Researcher: The starting design is an antibody Fv against an HTH arsR-type domain-containing protein from Acrocarpospora.

The target is: MPRVNAAPKQSPLEKSQEAQYISIFRALSEPLRLEILSLFDDEGRCACTHLEERLPISKSTISYHIKILYEAGLINIRKEGRFYHYDLRTDVFDYFVPDLLERVRGERSTRV

The design is: VH: EVKLQESGPSLVKPSQTLSLTCSVTGDSSRGGEWSWIRQFPGNRLEYMGFVTYSGETYYNPSLKSRISITRDTSKNQYYLDLNSVTTEDTAVYYCANLKKYYWGQGTTVTVSS VL: DIELTQSPATLSVTPGNSVSISCRASQSLQVIGTIHSLFWYQQKSHESPRLLIKYALLLMSGIPSRFSGSGSGTDFTLSINSVETEDLAVYFCQQGYEHPYTFGGGTKLEIK

Backbone model:
Amino acid sequence: MPRVNAAPKQSPLEKSQEAQYISIFRALSEPLRLEILSLFDDEGRCACTHLEERLPISKSTISYHIKILYEAGLINIRKEGRFYHYDLRTDVFDYFVPDLLERVRGERSTRV
Amino acid sequence: EVKLQESGPSLVKPSQTLSLTCSVTGDSSRGGEWSWIRQFPGNRLEYMGFVTYSGETYYNPSLKSRISITRDTSKNQYYLDLNSVTTEDTAVYYCANLKKYYWGQGTTVTVSS
Amino acid sequence: DIELTQSPATLSVTPGNSVSISCRASQSLQVIGTIHSLFWYQQKSHESPRLLIKYALLLMSGIPSRFSGSGSGTDFTLSINSVETEDLAVYFCQQGYEHPYTFGGGTKLEIK
Repeated sequence: MPRVNAAPKQSPLEKSQEAQYISIFRALSEPLRLEILSLFDDEGRCACTHLEERLPISKSTISYHIKILYEAGLINIRKEGRFYHYDLRTDVFDYFVPDLLERVRGERSTRV
Repeated sequence: EVKLQESGPSLVKPSQTLSLTCSVTGDSSRGGEWSWIRQFPGNRLEYMGFVTYSGETYYNPSLKSRISITRDTSKNQYYLDLNSVTTEDTAVYYCANLKKYYWGQGTTVTVSS
Repeated sequence: DIELTQSPATLSVTPGNSVSISCRASQSLQVIGTIHSLFWYQQKSHESPRLLIKYALLLMSGIPSRFSGSGSGTDFTLSINSVETEDLAVYFCQQGYEHPYTFGGGTKLEIK
């Protein structure tokens, strides 16, 4: 599988790491964005149409929340024709917020 | 607690197919890449390939068309087939999930006539 | 393939002394910011590898604090402060930057 490439720019310094952490926390501080993350499959992929099917919100609201996740460096965005697909940056999650994805995907899927 | 256990023959003759099974217990998680890694005499480690829960595969080009990795999701088992083996395929074979940091115990396979 | 060169191949040390093991990659392993896709393993006789350090710098839970990782780009170091007899093992670096993942040749640590 070829690597999906929509990488955000990041500073390599210790202080840039703190800013990245804050950005990630802000992105994760919203229940709807956690639910969006819970809808990614086991390979860390999610189609925009899947979100539209599963969430009781508009396409524009989905796009708003996706942009926030993307700008925090938590997902990549791929466009295949007119369809958007999203990929988790699992290395970023594992580095900054270990175990979060497992808790979010496990808890959300079992509780709903 | 997650356990990965390899099983299969410990002795295989040259030109035959080496077939191994990885049984996963203690984790119903479906994420990551379920991989086979082997360790030759002298400690060298070689990443062989993976299969995902959905059936997506990757094979190390060094093994060309000799390798096949499959799975049975109902049994939570992952399988390695390595065709046309030679004595150079003698190694300890591990199943692993490097994204979840799981390693099996390893199983020694000797290829000899 | 990304080549990983470990040095030295063998270390012999008296308990209480400190050691360093080098791993050099044939290309940068930097993913984003301080995240480098470089991992350190310990393998004791007749055991499977045990992960010590993830992403070059992060000590795994349950690993003694005398182990640490450092480095960036192409040059990485595993350090063991005050070596103990139980540290007798072979140590490997591994890159997870791109497939096929590759391993260093290993460093055998012997205790005098």

How does it sit?

Modeller: Every structure here, and every gain, loss or lack of change, is a computed estimate rather than a measurement. Numbering runs sequentially along each chain, not by an antibody scheme, and residues without a heavy or light label are the target's.

The heavy chain meets a charged patch: heavy Arg30 rests against Asp42, heavy Thr52 and heavy Ser54 hydrogen-bond to Glu43, and heavy Glu56 forms a salt bridge with Arg45. Along a target helix, light Ile35 covers Val92, Tyr95 and Phe96, while light Thr34, light Tyr55 and light Leu58 also meet Tyr95. Asp94 pairs with light Lys54 and accepts hydrogen bonds from light Tyr55 and heavy Tyr101.

Researcher: What does heavy p.Gly31Ser / light p.Tyr97Trp do?

Modeller: It is predicted to weaken binding, so the start remains the baseline. The original residues, in CDR-H1 and CDR-L3, only graze Asp42 and Arg3 respectively. The variant cannot be placed reliably, leaving the loss unexplained.

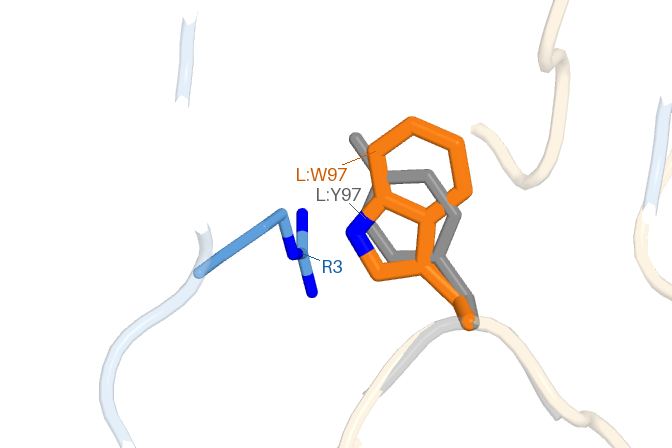
Light p.Tyr97Trp is overlaid on the earlier pose near Arg3, with the old side chain gray, the new one orange and the target blue. Each close-up shows one of several predicted models, with close polar atoms joined by dashes; the text goes by what most predictions agree on, which may be fewer bonds.

Researcher: And heavy p.Thr52Asn / light p.Ile32Phe?

Modeller: It scores far above the start and becomes the baseline. In CDR-H2, heavy Asn52 keeps threonine's contacts with Glu43. In CDR-L1, light Ile32 only skims the target, whereas phenylalanine lies against Gly73 and Val92. The pose shifts, light Val31 gains a backbone hydrogen bond with Arg89, and light Thr34 loses its bond to Tyr95. The broad ring plausibly fills this surface better, though neither mutation is tested alone.

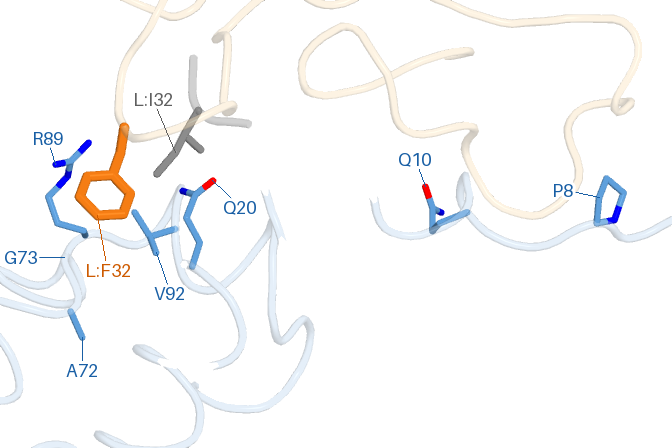
Light p.Ile32Phe is shown with Gln20, Ala72, Gly73, Arg89 and Val92.

Researcher: How about heavy p.Arg30Gly / light p.Leu58Arg?

Modeller: That scores below the baseline and is dropped. In CDR-H1, glycine removes heavy Arg30's packing and its salt bridge with Asp42. In CDR-L2, light Arg58 still lies against Tyr95 and adds hydrogen bonds to that residue's backbone and to Tyr21. These apparently fail to offset the losses, which include light Tyr55's bond to Asp94.

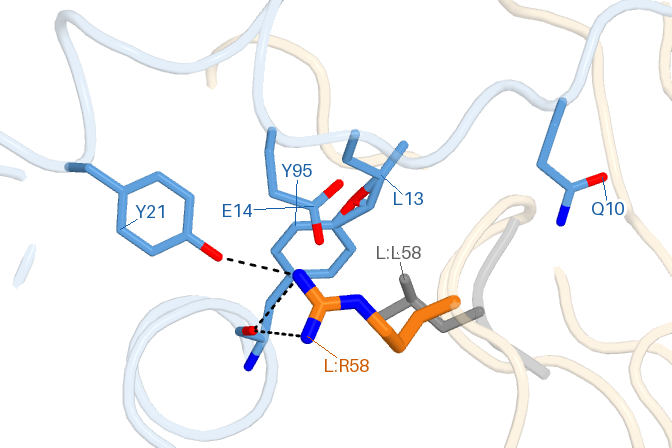
Light p.Leu58Arg appears with Leu13, Tyr21 and Tyr95.

Researcher: What about light p.Ile35Val / p.Leu58Arg?

Modeller: This pair is predicted to strengthen binding, and both mutations join the baseline. The smaller light Val35 keeps isoleucine's hydrophobic partners and also meets Asp91. Light Arg58 again bonds to the Tyr95 backbone, which leucine's side chain cannot do. Light Phe32 trades Val92 for Ala72 and Arg89, and light Thr34 reaches Leu13, although CDR-L1 loses hydrogen bonds to Arg89 and Gln17. Since the same arginine appears in a loss and a gain, its partner mutation seems to matter.

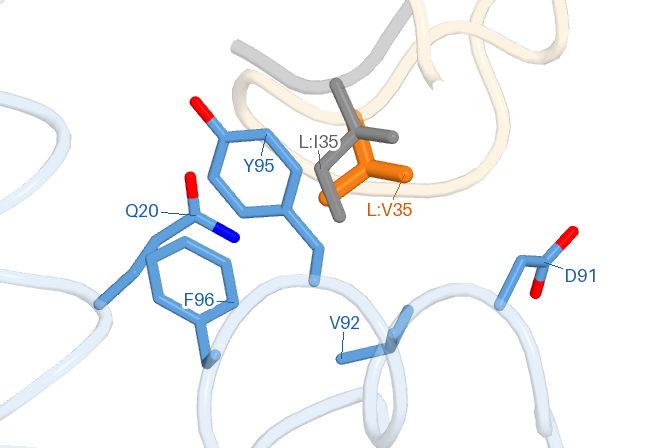
Light p.Ile35Val is drawn with Asp91, Val92, Tyr95 and Phe96.

Researcher: What comes of heavy p.Ser29Gln / light p.Phe32Ala?

Modeller: Binding is predicted to weaken, so the baseline stays. Heavy position 29 makes no lasting contact either way. Light Ala32 gives up the ring's packing against Ala72, Gly73 and Arg89, the pose moves, and light Leu57 leaves Leu13. A methyl group is probably too small for that surface.

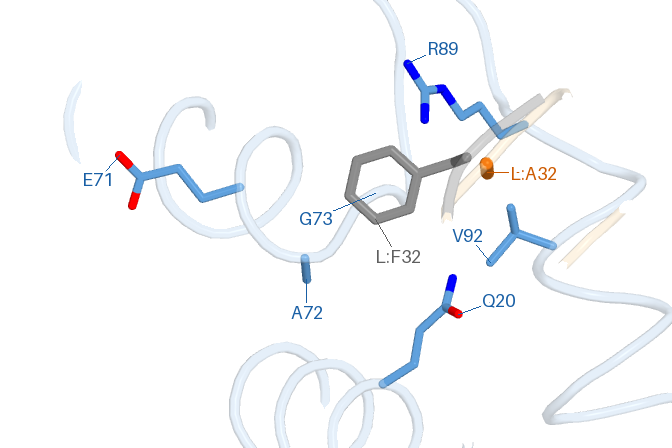
Light p.Phe32Ala is shown with Ala72, Gly73 and Arg89.

Researcher: And heavy p.Lys100Ile / light p.Val35Ala?

Modeller: It scores far below the baseline and is discarded. Heavy Lys100, in CDR-H3, has no stable target partner, while light Val35 sits against Val92, Tyr95 and Phe96. Alanine may underfill that hydrophobic patch, but there is no dependable pose to confirm it.

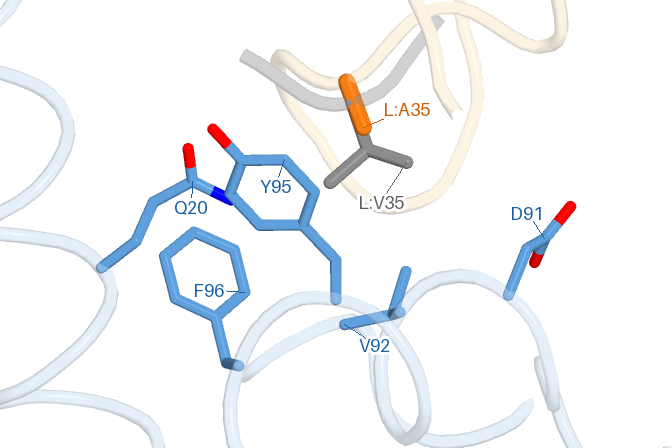
Light p.Val35Ala is laid onto the earlier pose beside Val92, Tyr95 and Phe96.

Researcher: How does light p.Gly33Gln / p.Leu57Ile fare?

Modeller: It scores below the baseline, which stands. Light Gln33 packs and hydrogen-bonds with Gln20, which glycine hardly reaches. However, light Ile57 meets Tyr95 in place of Leu13, and light Thr34 loses Leu13, Ser16 and its backbone bond with Gln20, while gaining a bond to Gln17. The new contacts may not repay that disturbance along the target's early helix.

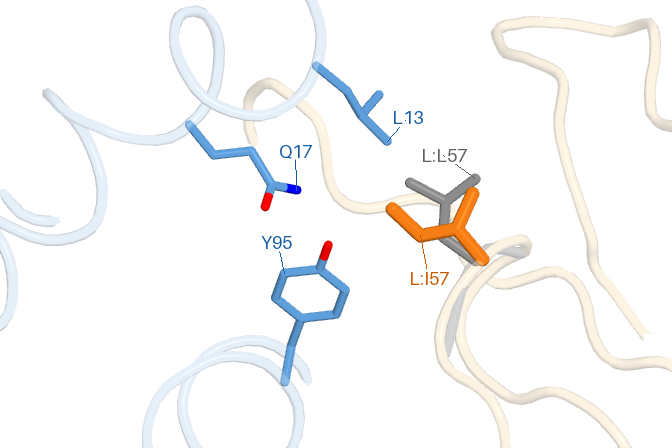
Light p.Leu57Ile appears with Leu13, Gln17 and Tyr95.

Researcher: What of heavy p.Ser54Phe / light p.Thr34Arg?

Modeller: It is predicted to weaken binding greatly and is not kept. Both original residues are small hydrogen-bonders: heavy Ser54 engages Glu43, and light Thr34 engages Gln20 while nestling against Leu13, Ser16 and Gln17. Phenylalanine lacks the hydroxyl and arginine may be too long, though the variant's placement is uncertain.

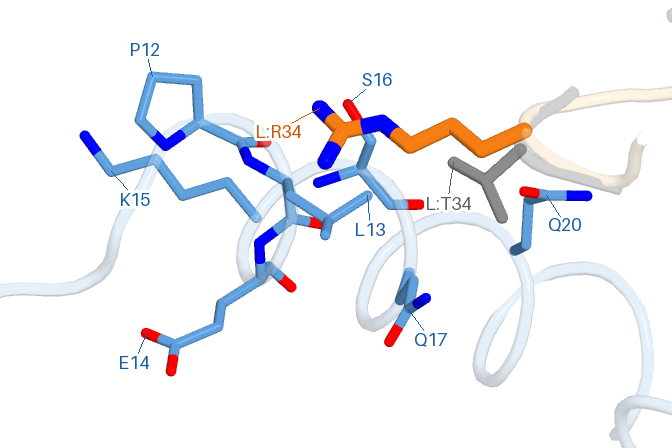
Light p.Thr34Arg is superimposed on the earlier pose with Leu13, Ser16, Gln17 and Gln20.

Researcher: And heavy p.Tyr102Glu / light p.Tyr97Leu?

Modeller: This variant scores above the baseline and replaces it. Neither CDR3 position holds a steady contact before or after. Elsewhere, light Phe32 gains a backbone hydrogen bond with Gln20, and light Thr34 stops packing against Gln20 but stays hydrogen-bonded to it. The effect may be indirect, as the contacts do not clearly explain it.

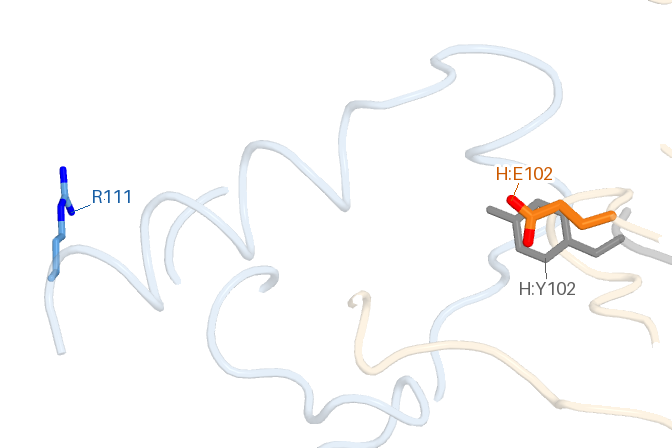
Heavy p.Tyr102Glu is drawn with Arg111.

Researcher: What happens with light p.Phe32Val / p.Leu57Met?

Modeller: It scores far below the new baseline and is set aside. Light Val32 touches Arg89 and Val92 but loses Ala72, Gly73 and the Gln20 bond, and light Met57 lets go of Leu13. The pose shifts and light Val35 loses Asp91 and Val92. Hydrogen bonds form with Arg89 and Tyr21, but seemingly cannot replace the lost packing.

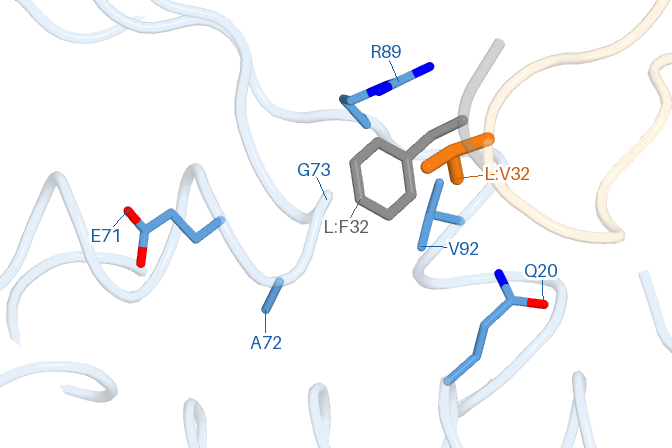
Light p.Phe32Val is shown with Gln20, Ala72, Gly73, Arg89 and Val92.

Researcher: How about heavy p.Glu56Trp / light p.Thr34Tyr?

Modeller: Binding is predicted to weaken sharply, so neither is kept. Tryptophan cannot reproduce heavy Glu56's salt bridge with Arg45, and tyrosine may crowd the helix where light Thr34 fits. Both are inferences, since no trustworthy pose emerges.

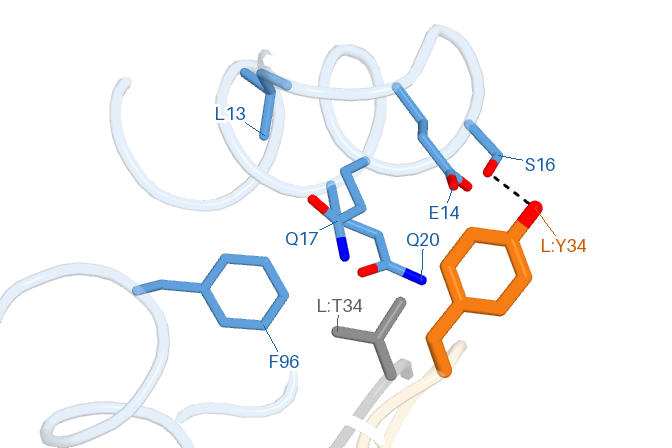
Light p.Thr34Tyr appears with Leu13, Ser16, Gln17 and Gln20.

Researcher: And heavy p.Arg30Gln / light p.Arg58Gly?

Modeller: That scores far below the baseline, which holds. Neutral heavy Gln30 only brushes Asp42, and light Gly58 loses both the packing and the hydrogen bond at Tyr95. Asp94 also parts from light Lys54 and heavy Tyr101, suggesting that one or both arginines steady the wider interface.

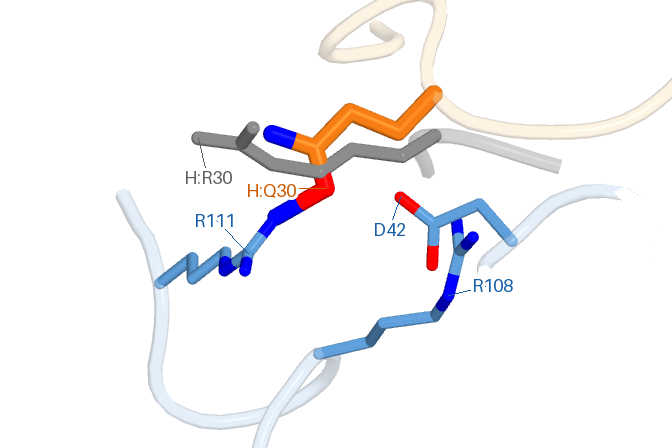
Heavy p.Arg30Gln is drawn with Asp42, Arg108 and Arg111.

Researcher: What does light p.Phe32Pro / p.Tyr55Phe do?

Modeller: It is predicted to weaken binding greatly and is dropped. Proline removes the ring lying against Ala72, Gly73 and Arg89 and constrains the loop. Light Phe55 lacks the hydroxyl of a tyrosine that hydrogen-bonds to Asp91 and Asp94. Either could be responsible, and the modelled complex is too uncertain to interpret.

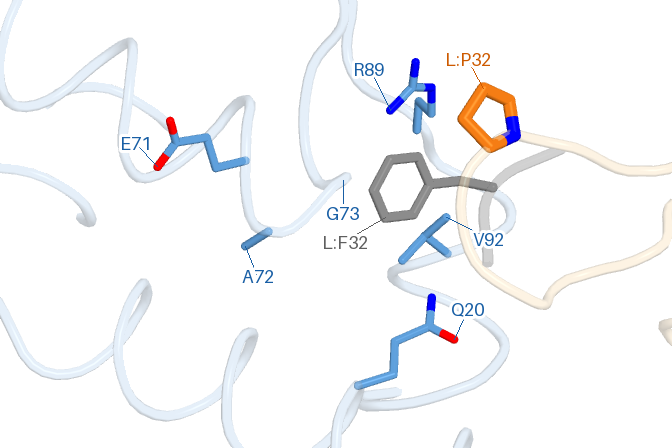
Light p.Phe32Pro is overlaid on the earlier pose with Gln20, Ala72, Gly73 and Arg89.

Researcher: What about light p.Thr34Pro / p.Lys54His?

Modeller: It scores far below the baseline and is not adopted. Light Pro34 lies against Gln17, Tyr95 and Phe96 but lacks threonine's hydrogen bonds with Gln20. In the framework, the shorter, mostly neutral light His54 loses the Asp94 salt bridge, and heavy Tyr101 loses its bond there too. The missing polar contacts are a likely cause.

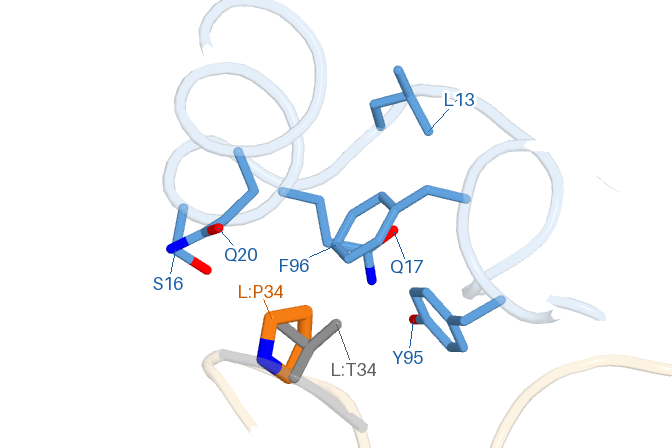
Light p.Thr34Pro is shown with Gln17, Gln20, Tyr95 and Phe96.

Researcher: And light p.Gly33Ser / p.Val35Trp?

Modeller: A large weakening of binding is predicted, so the baseline stays. Light Gly33 only grazes Gln20, but may allow a loop shape that serine disfavors. Tryptophan is probably too bulky for light Val35's place against Val92, Tyr95 and Phe96. Without a reliable pose, both ideas remain tentative.

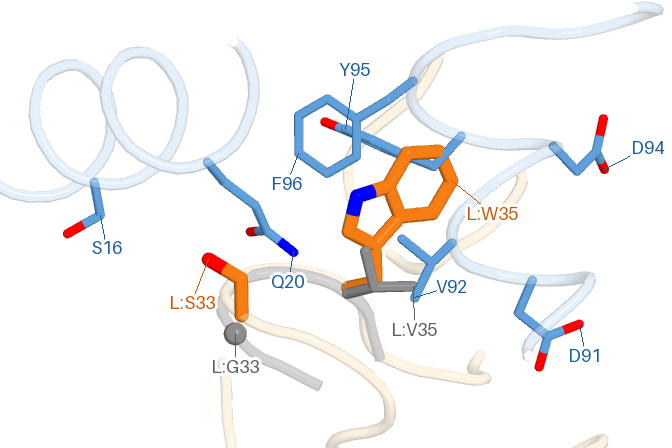
Light p.Gly33Ser / p.Val35Trp is laid onto the earlier pose with Gln20, Val92, Tyr95 and Phe96.

Researcher: How does light p.Gly33Lys / p.Lys54Arg fare?

Modeller: It scores far below the baseline and is discarded. Light Lys33 leans on Gln20, but light Phe32 loses its backbone bond there. Light Arg54 keeps the positive charge yet scarcely meets Asp94, which also loses heavy Tyr101. The salt bridge seems to depend on geometry as well as charge.

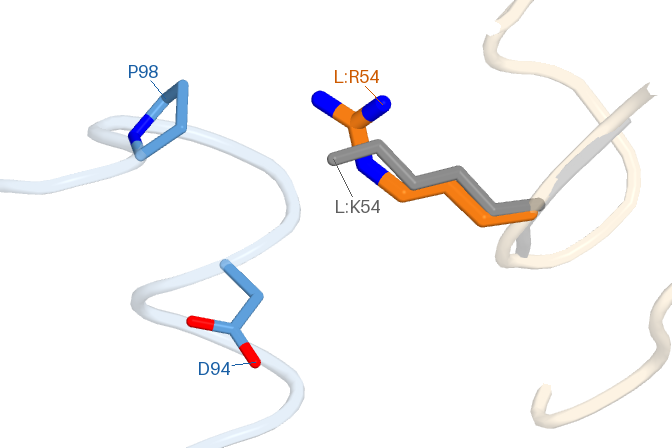
Light p.Lys54Arg appears with Asp94 and Pro98.

Researcher: Which design comes out best overall?

Modeller: The one carrying heavy p.Thr52Asn / p.Tyr102Glu and light p.Ile32Phe / p.Ile35Val / p.Leu58Arg / p.Tyr97Leu. It scores far above the start, with moderate confidence in its predicted interface.

Its sequence is: VH: EVKLQESGPSLVKPSQTLSLTCSVTGDSSRGGEWSWIRQFPGNRLEYMGFVNYSGETYYNPSLKSRISITRDTSKNQYYLDLNSVTTEDTAVYYCANLKKYEWGQGTTVTVSS VL: DIELTQSPATLSVTPGNSVSISCRASQSLQVFGTVHSLFWYQQKSHESPRLLIKYALRLMSGIPSRFSGSGSGTDFTLSINSVETEDLAVYFCQQGLEHPYTFGGGTKLEIK

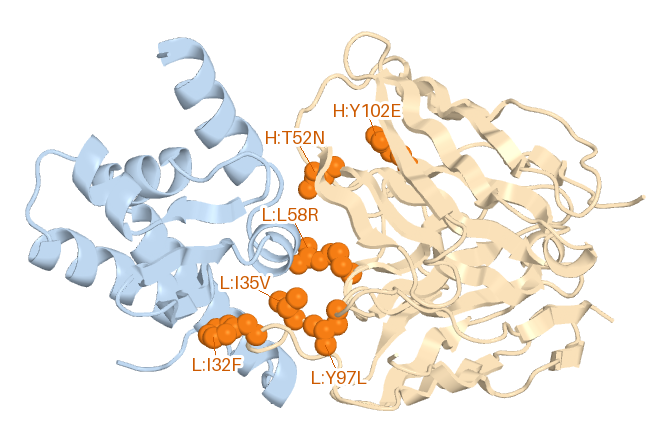
The whole complex shows the target in pale blue and the binder in pale orange, with side chains that differ from the start as orange spheres.

Researcher: What does this target want from a binder?

Modeller: The mutations come in pairs, so preferences at single positions are inferred. In CDR-L1, the predictions favor an aromatic ring at light 32 against Ala72, Gly73 and Arg89, glycine at light 33, a small polar threonine at light 34 for Gln20, and a compact branched hydrophobe at light 35 against Val92, Tyr95 and Phe96.

They also favor light Lys54, light Tyr55 and heavy Tyr101 around Asp94, light Leu57 against Leu13, and light Arg58 reaching the Tyr95 backbone. At the charged patch, they favor heavy Arg30 by Asp42, small polar residues at heavy 52 and 54 by Glu43, and acidic heavy Glu56 opposite Arg45.

They disfavor bulk or proline at light 34, a much smaller or larger residue at light 35, losing the ring at light 32, and replacing the charged partners of Asp42, Arg45 or Asp94. An added hydrogen bond is no assurance of better predicted binding when established contacts are lost with it.